Researcher: The target is a blue (type 1) copper domain-containing protein from Betaproteobacteria: MQFKPAALTVKRGDRVVWVNRDVVPHNATADKAFASPAIAPGASWATTVSKPGQHAYVCTLHPMMKATLAVK

The starting binder is a nanobody: EVQLVESGGGLVQPGGSLRLSCTTSTSIYIIEDAGWYRQAPGKQRELVASITRGGRTNYADSMKGRFTISRDNARNTVFLEMNNLTTEDTAVYYCNAVLLRGYTVGKDYWGQGTQVTVSS

Predicted starting complex, target first:
């Protein structure tokens, strides 16, 4: 259970997609930047990122699942 | 740097057909959800069709019945078959796709576009 890659660099306006390949639900939550709903096993969620900077995010269901999204 | 590569554009007469192809510049990236967009001179870019990794399709209303999006996952390729073309279909056609390297997080990419010109 991990976000892979644990660090991703994108540009403002890019559409970023999370795919859940595990058998338990996940989410991708970055305080004040984005928050996915529960992403069921085999499902995906996407958002367009517009706020520049580094955004640490976690799965709130599994707080040891951490990653960063760098938006240029 | 990975890129999406479109091909199959060109000049065609009204009533004609074209098949566009989109693939990656390297084999290590896998096309997930993808779509075809177009932009005619003086107009905004618009969705033509989209397809999920699993094959579920969506079409803009104006393209219904004339265009077919499909994919060949073994060849990592997405297609747009365009039939009964008219001059109003003249545009640059762009592939957009989410690319993954066996990962769980990725972003979308745009191709450089392929010109389709419908003219008698």
């Amino acid at each position: 259970m991990q976000f892979k890659p644990a660090a991703l660099t994108v540009k403002r306006g890019d559409r970023v997609v999370w795919v859940n390949r595990d058998v338990v639900p996940h989410n991708a939550t970055a305080d004040k930047a984005f928050a996915s709903p529960a992403i069921a096993p085999g499902a995906s969620w996407a958002t367009t990122v517009s706020k520049p900077g580094q955004h640490a995010y976690v799965c709130t269901l599994h707080p040891m699942m951490k990653a960063t999204l760098a938006v240029k | 740097e990975v890129q999406l590569v479109e091909s199959g554009g060109g000049l065609v007469q009204p009533g004609g057909s074209l098949r566009l192809s989109c693939t990656t510049s390297t084999s290590i990236y896998i096309i997930e959800d993808a779509g075809w967009y177009r932009q005619a001179p003086g107009k905004q870019r618009e969705l033509v069709a989209s397809i999920t990794r699993g094959g579920r399709t969506n079409y803009a209303d104006s393209m219904k019945g004339r265009f077919t999006i499909s994919r060949d996952n073994a060849r990592n390729t997405v297609f747009l078959e365009m039939n009964n073309l008219t001059t109003e279909d003249t545009a640059v056609y762009y592939c957009n796709a989410v690319l993954l390297r066996g990962y769980t997080v990725g972003k979308d990419y745009w191709g450089q576009g392929t010109q389709v010109t419908v003219s008698s």

Where do they meet?

Modeller: The binder's CDR3 pairs backbone to backbone with target Arg15, Val17 and Val19 along a strand, and with target Lys4 in a loop. Binder Glu32, in CDR1, forms a salt bridge with target Arg21. Numbering runs sequentially along each chain, without an antibody scheme. All structures and binding effects here are computed estimates, untested by experiment.

Researcher: Does isoleucine in place of Lys107 in the binder's CDR3 leave binding unchanged?

Modeller: No, predicted binding goes up, making this variant the current lead. Isoleucine gives up the salt bridge to target Asp14 but still rests against that residue and Val10, a neighbour that probably suits a nonpolar side chain. Other contacts shift: binder Arg101 reaches target Leu8, binder Tyr103 gains a backbone hydrogen bond with target Lys4, and binder Asp108 no longer sits near the like-charged target Asp14.

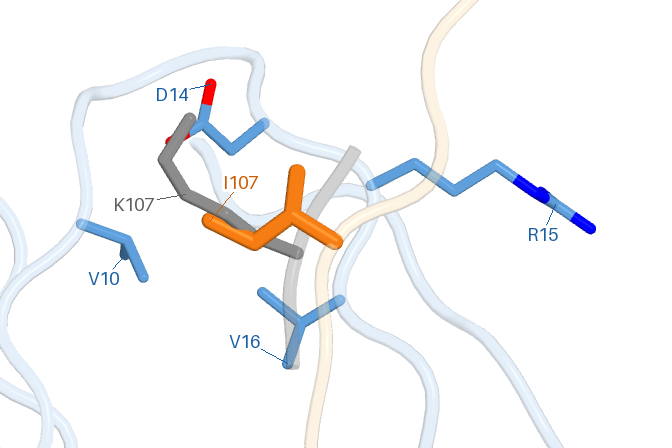
Isoleucine (orange) in place of binder Lys107 (gray), with target Val10, Asp14, Arg15 and Val16 in blue. Here and below, any dashes link polar atoms that lie close in one sampled model; only those that persist from model to model count as bonds in the text.

Researcher: Tell me whether threonine in place of Leu100, also in CDR3, affects binding.

Modeller: It seems to: modelled binding weakens sharply. Either residue only grazes target Arg21, so the effect may be indirect, through loop shape. Binder Arg101 loses target Leu8, and binder Tyr103 loses its backbone bond to target Lys4.

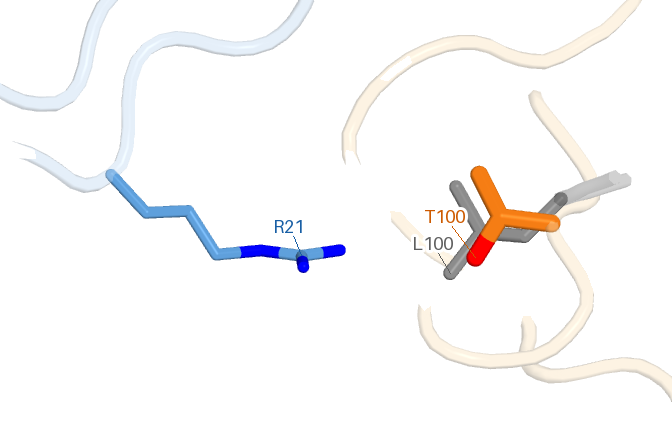
Threonine in place of binder Leu100, with target Arg21.

Researcher: Does tyrosine in place of Arg53, in CDR2, sacrifice binding strength?

Modeller: Yes, a great deal of predicted strength. The swap removes a positive charge near target Arg21, which sounds helpful, yet the variant cannot be placed reliably on the target. The contacts don't explain why.

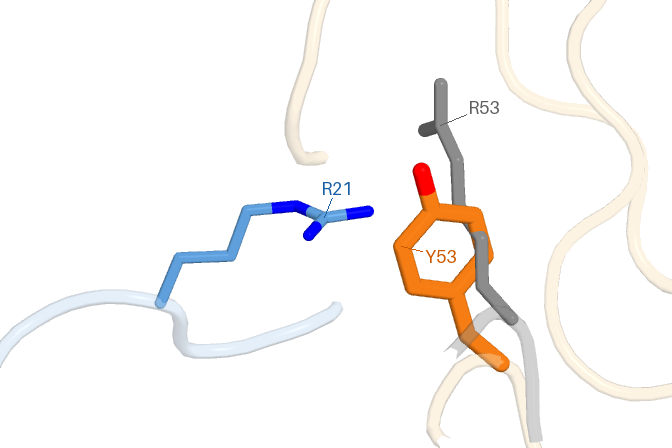
Tyrosine in place of binder Arg53, with target Arg21.

Researcher: Does leucine in place of Val105, in CDR3, undermine what the current lead does well?

Modeller: Yes, it is predicted to. Valine nestles against target Lys4, Pro5 and Trp18. Leucine keeps the backbone bond to Lys4 but trades packing there for target Leu8 and Val16. The shorter, beta-branched valine may better suit this extended backbone.

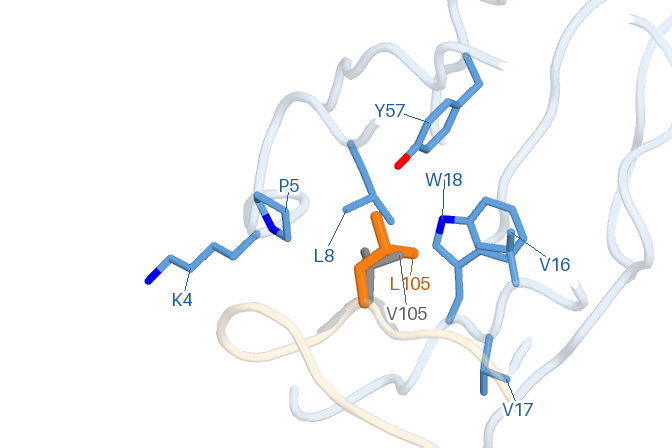
Leucine in place of binder Val105, with target Lys4, Pro5, Leu8, Val16 and Trp18.

Researcher: Is leucine in place of Gly102, in CDR3, something I'd regret ordering?

Modeller: Probably; computed binding gets much worse, and no trustworthy pose emerges. Glycine only brushes target Lys4 and Pro5, so its value may lie in letting the loop turn in little space.

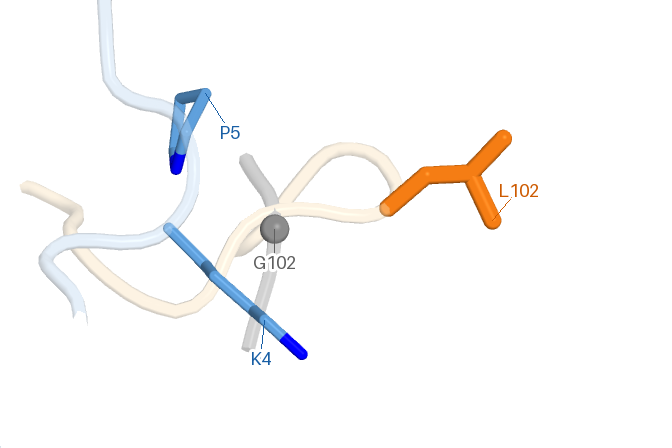
Leucine in place of binder Gly102, laid onto the earlier design's pose, with target Lys4 and Pro5.

Researcher: Suppose someone puts glutamate in place of Asp108 in CDR3. Is that an upgrade?

Modeller: Yes, a predicted upgrade, and it joins Ile107 in the current lead. Both acids meet target Arg15 through a backbone hydrogen bond, packing and a salt bridge. The contacts don't distinguish them, though glutamate's extra reach may ease the charge pairing.

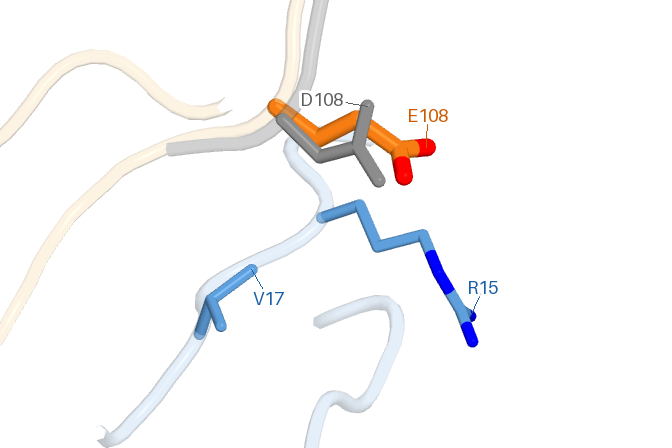
Glutamate in place of binder Asp108, with target Arg15 and Val17.

Researcher: Does lysine in place of the binder's Val105 leave binding unchanged?

Modeller: No, expected binding drops steeply, and the binder's placement becomes uncertain. A long, charged side chain is probably unwelcome where valine lies against target Pro5 and Trp18, beside the positive Lys4.

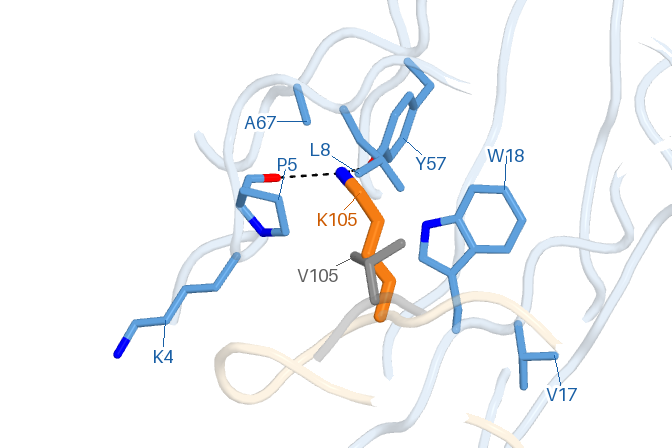
Lysine in place of binder Val105, with target Lys4, Pro5, Leu8, Trp18 and Tyr57.

Researcher: Tell me whether leucine in place of Glu32, alanine in place of Gly102 and glutamine in place of Gly106 together affect the binder's hold.

Modeller: They seem to: predicted binding weakens greatly, with no dependable pose. Leucine cannot form the salt bridge to target Arg21, and glutamine might crowd the spot where binder Gly106 pairs with target Val17. No single swap can be blamed.

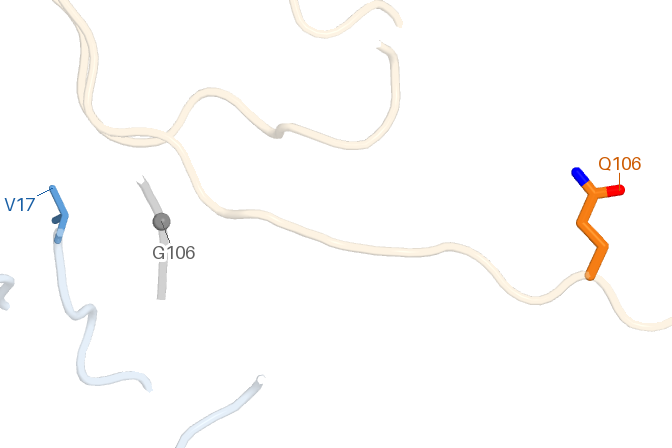
Glutamine in place of binder Gly106, laid onto the earlier design's pose, with target Val17.

Researcher: In CDR3, do phenylalanine in place of Val105, isoleucine in place of Gly106 and leucine in place of Ile107 sacrifice strength?

Modeller: Yes, modelled strength falls a long way, and the complex is left in doubt. The original trio pairs with target Lys4 and Val17 and covers Trp18 and Val10. Added bulk may prevent that close approach, though the swaps can't be separated.

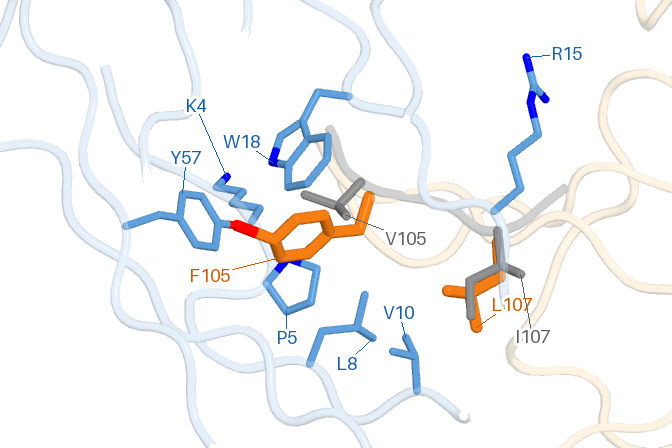
Phenylalanine and leucine in place of binder Val105 and Ile107, with target Lys4, Val10 and Trp18.

Researcher: Do tyrosine in place of Arg53, isoleucine in place of Leu100 and methionine in place of Tyr103 undermine the current lead?

Modeller: Yes, severely in the prediction, which finds no convincing arrangement. Binder Tyr103 otherwise lies against target Lys4 and Arg21. Since tyrosine at 53 does similar damage alone, this says little about the other swaps.

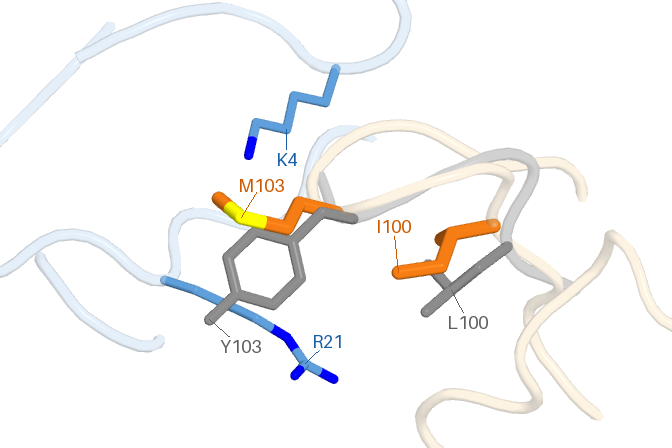
Methionine and isoleucine in place of binder Tyr103 and Leu100, with target Lys4 and Arg21.

Researcher: Would I regret ordering leucine in place of Ile28, in CDR1?

Modeller: Probably; predicted binding gets worse. Neither residue touches the target consistently. Binder Arg53 is no longer close to target Arg21, but separating like charges hardly explains a loss.

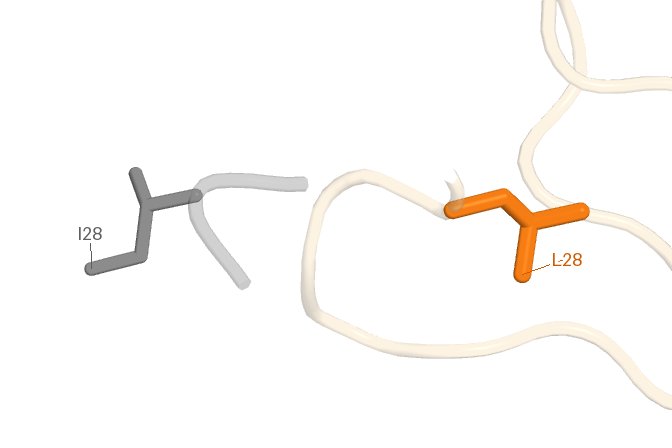
Leucine in place of binder Ile28, with the old binder laid onto the new pose and no target residue near enough to draw.

Researcher: Suppose the binder gets aspartate in place of Glu32, proline in place of Arg101 and glycine in place of Tyr103. An upgrade?

Modeller: Yes, a computed upgrade, and all three enter the current lead. Aspartate keeps the salt bridge to target Arg21. Proline stays against target Pro5 but lets go of Leu8. Glycine gives up tyrosine's packing and backbone bonds with target Lys4 and Arg21, while binder Val105 exchanges target Pro5 for Phe3. Proline followed by two glycines may make a favourable turn, but no swap earns the credit alone.

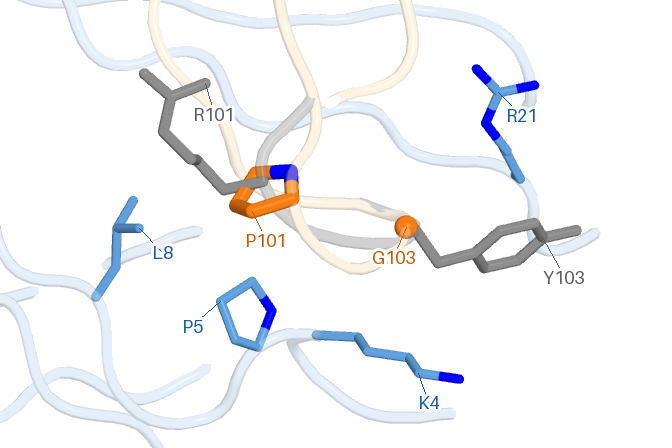
Glycine and proline in place of binder Tyr103 and Arg101, with target Lys4, Pro5, Leu8 and Arg21.

Researcher: Does phenylalanine in place of the binder's Leu100 leave binding unchanged?

Modeller: No, predicted binding goes down. Leucine only skims target Val19 and Arg21, whereas the ring presses on Val19 and binder Thr104 gains packing with target Arg21. The added contacts don't account for the decline.

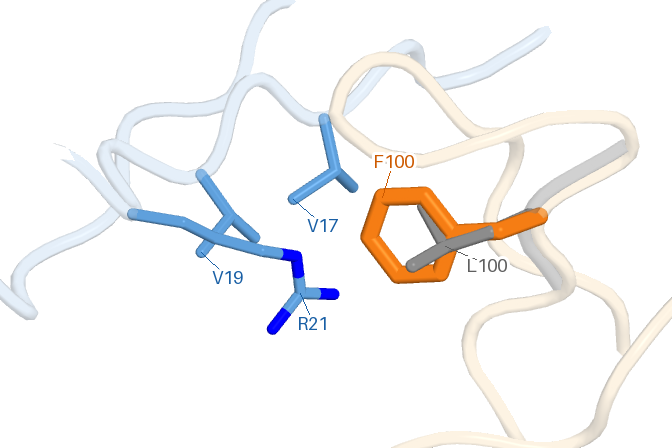
Phenylalanine in place of binder Leu100, with target Val17, Val19 and Arg21.

Researcher: Tell me whether tryptophan in place of the binder's Ile107 affects binding.

Modeller: It seems to: modelled binding is far weaker. Tryptophan reaches target Leu8 but abandons Val10 and Asp14, suggesting it is too large for the space isoleucine occupies.

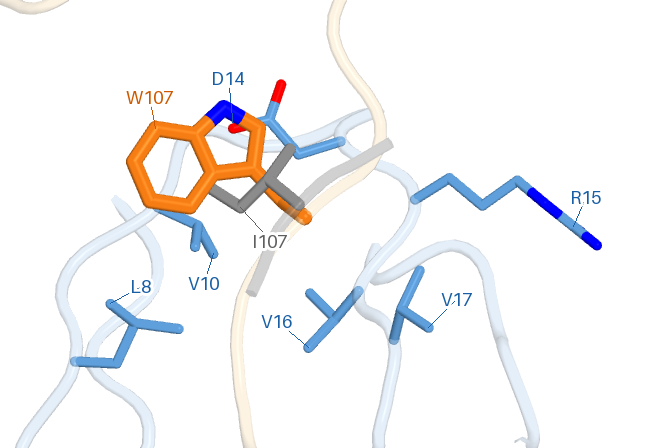
Tryptophan in place of binder Ile107, with target Leu8, Val10 and Asp14.

Researcher: Do proline in place of Arg53, isoleucine in place of Thr104 and leucine in place of Glu108 cost the binder strength?

Modeller: Yes, predicted strength suffers. Backbone pairing survives, but threonine's side-chain hydrogen bond to the target Lys4 backbone disappears, as does the salt bridge to target Arg15. Proline scarcely reaches target Arg21, though isoleucine now leans on it. Any of these changes could contribute.

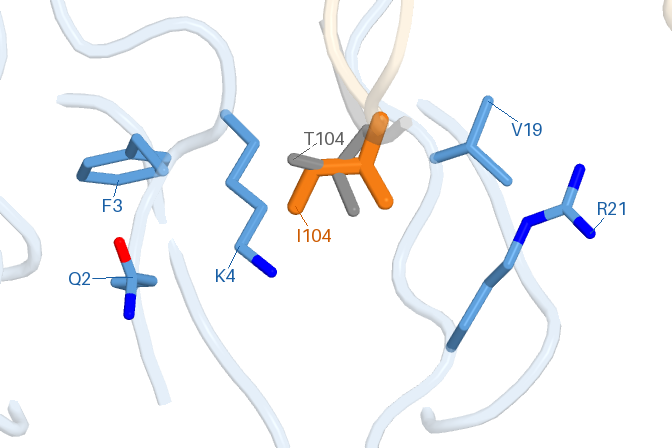
Isoleucine in place of binder Thr104, with target Lys4, Val19 and Arg21.

Researcher: Does valine in place of Pro101 undermine the current lead?

Modeller: Yes, expected binding falls. Proline sits against target Pro5, while valine finds no lasting contact. Losing proline's rigidity may also loosen the turn.

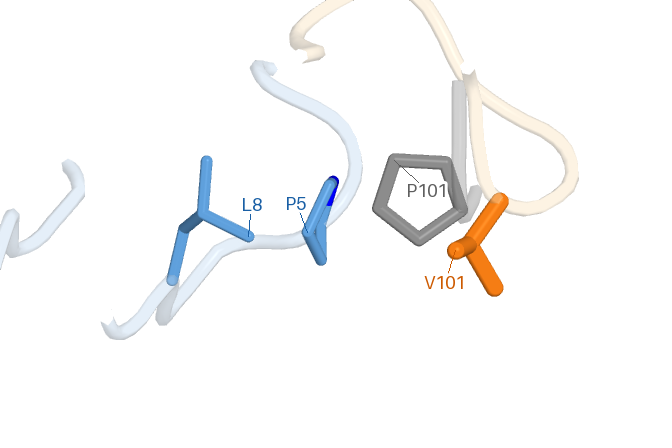
Valine in place of binder Pro101, with target Pro5 and Leu8.

Researcher: Suppose CDR3 gets phenylalanine in place of Pro101, serine in place of Gly103 and isoleucine in place of Glu108. Is that an upgrade?

Modeller: No, a large predicted downgrade. Phenylalanine meets target Leu8 instead of Pro5, serine adds a backbone hydrogen bond to target Arg21, and isoleucine gains target Val17 but forfeits the Arg15 salt bridge. The losses apparently outweigh the gains, though each swap's share is unknown.

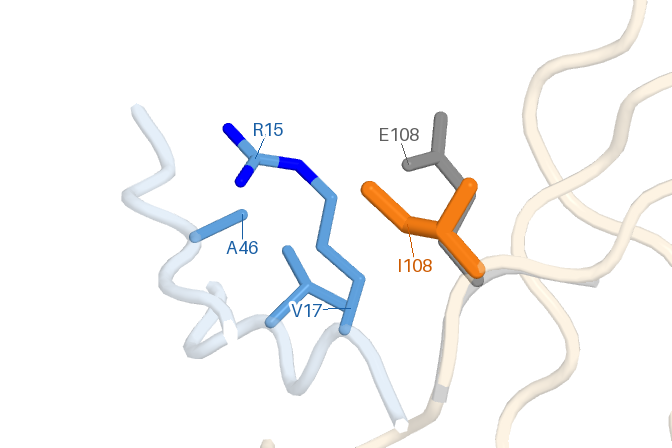
Isoleucine in place of binder Glu108, with target Arg15, Val17 and Ala46.

Researcher: Which design comes out best overall?

Modeller: The one carrying Asp32, Pro101, Gly103, Ile107 and Glu108: EVQLVESGGGLVQPGGSLRLSCTTSTSIYIIDDAGWYRQAPGKQRELVASITRGGRTNYADSMKGRFTISRDNARNTVFLEMNNLTTEDTAVYYCNAVLLPGGTVGIEYWGQGTQVTVSS

It is predicted to bind far better than the start, with a confidently modelled interface.

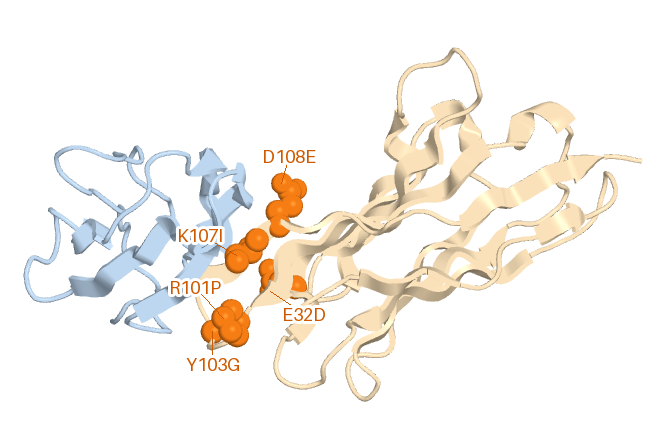
The final complex, with the target pale blue, the binder pale orange and side chains that differ from the start as orange spheres.

Researcher: What does this target want from a binder?

Modeller: The predictions favour a CDR3 whose positions 104, 105, 106 and 108 pair with the target backbone at Lys4, Arg15, Val17 and Val19. Modest nonpolar side chains supply the packing: binder Val105 against target Phe3, Lys4 and Trp18, binder Ile107 against target Val10, and binder Val98 against target Val17. Acids flank this stretch, binder Asp32 meeting target Arg21 and binder Glu108 meeting target Arg15.

They also favour binder Pro101 against target Pro5, followed by glycines, and keeping binder Ile28, Arg53 and Leu100, whose value the contacts don't reveal. Binder Thr104 and Gly106 look worth retaining, although neither is varied alone. They argue against positive charge or extra bulk at 105, leucine at 102 and tryptophan at 107, and against assuming that added contacts mean a better design.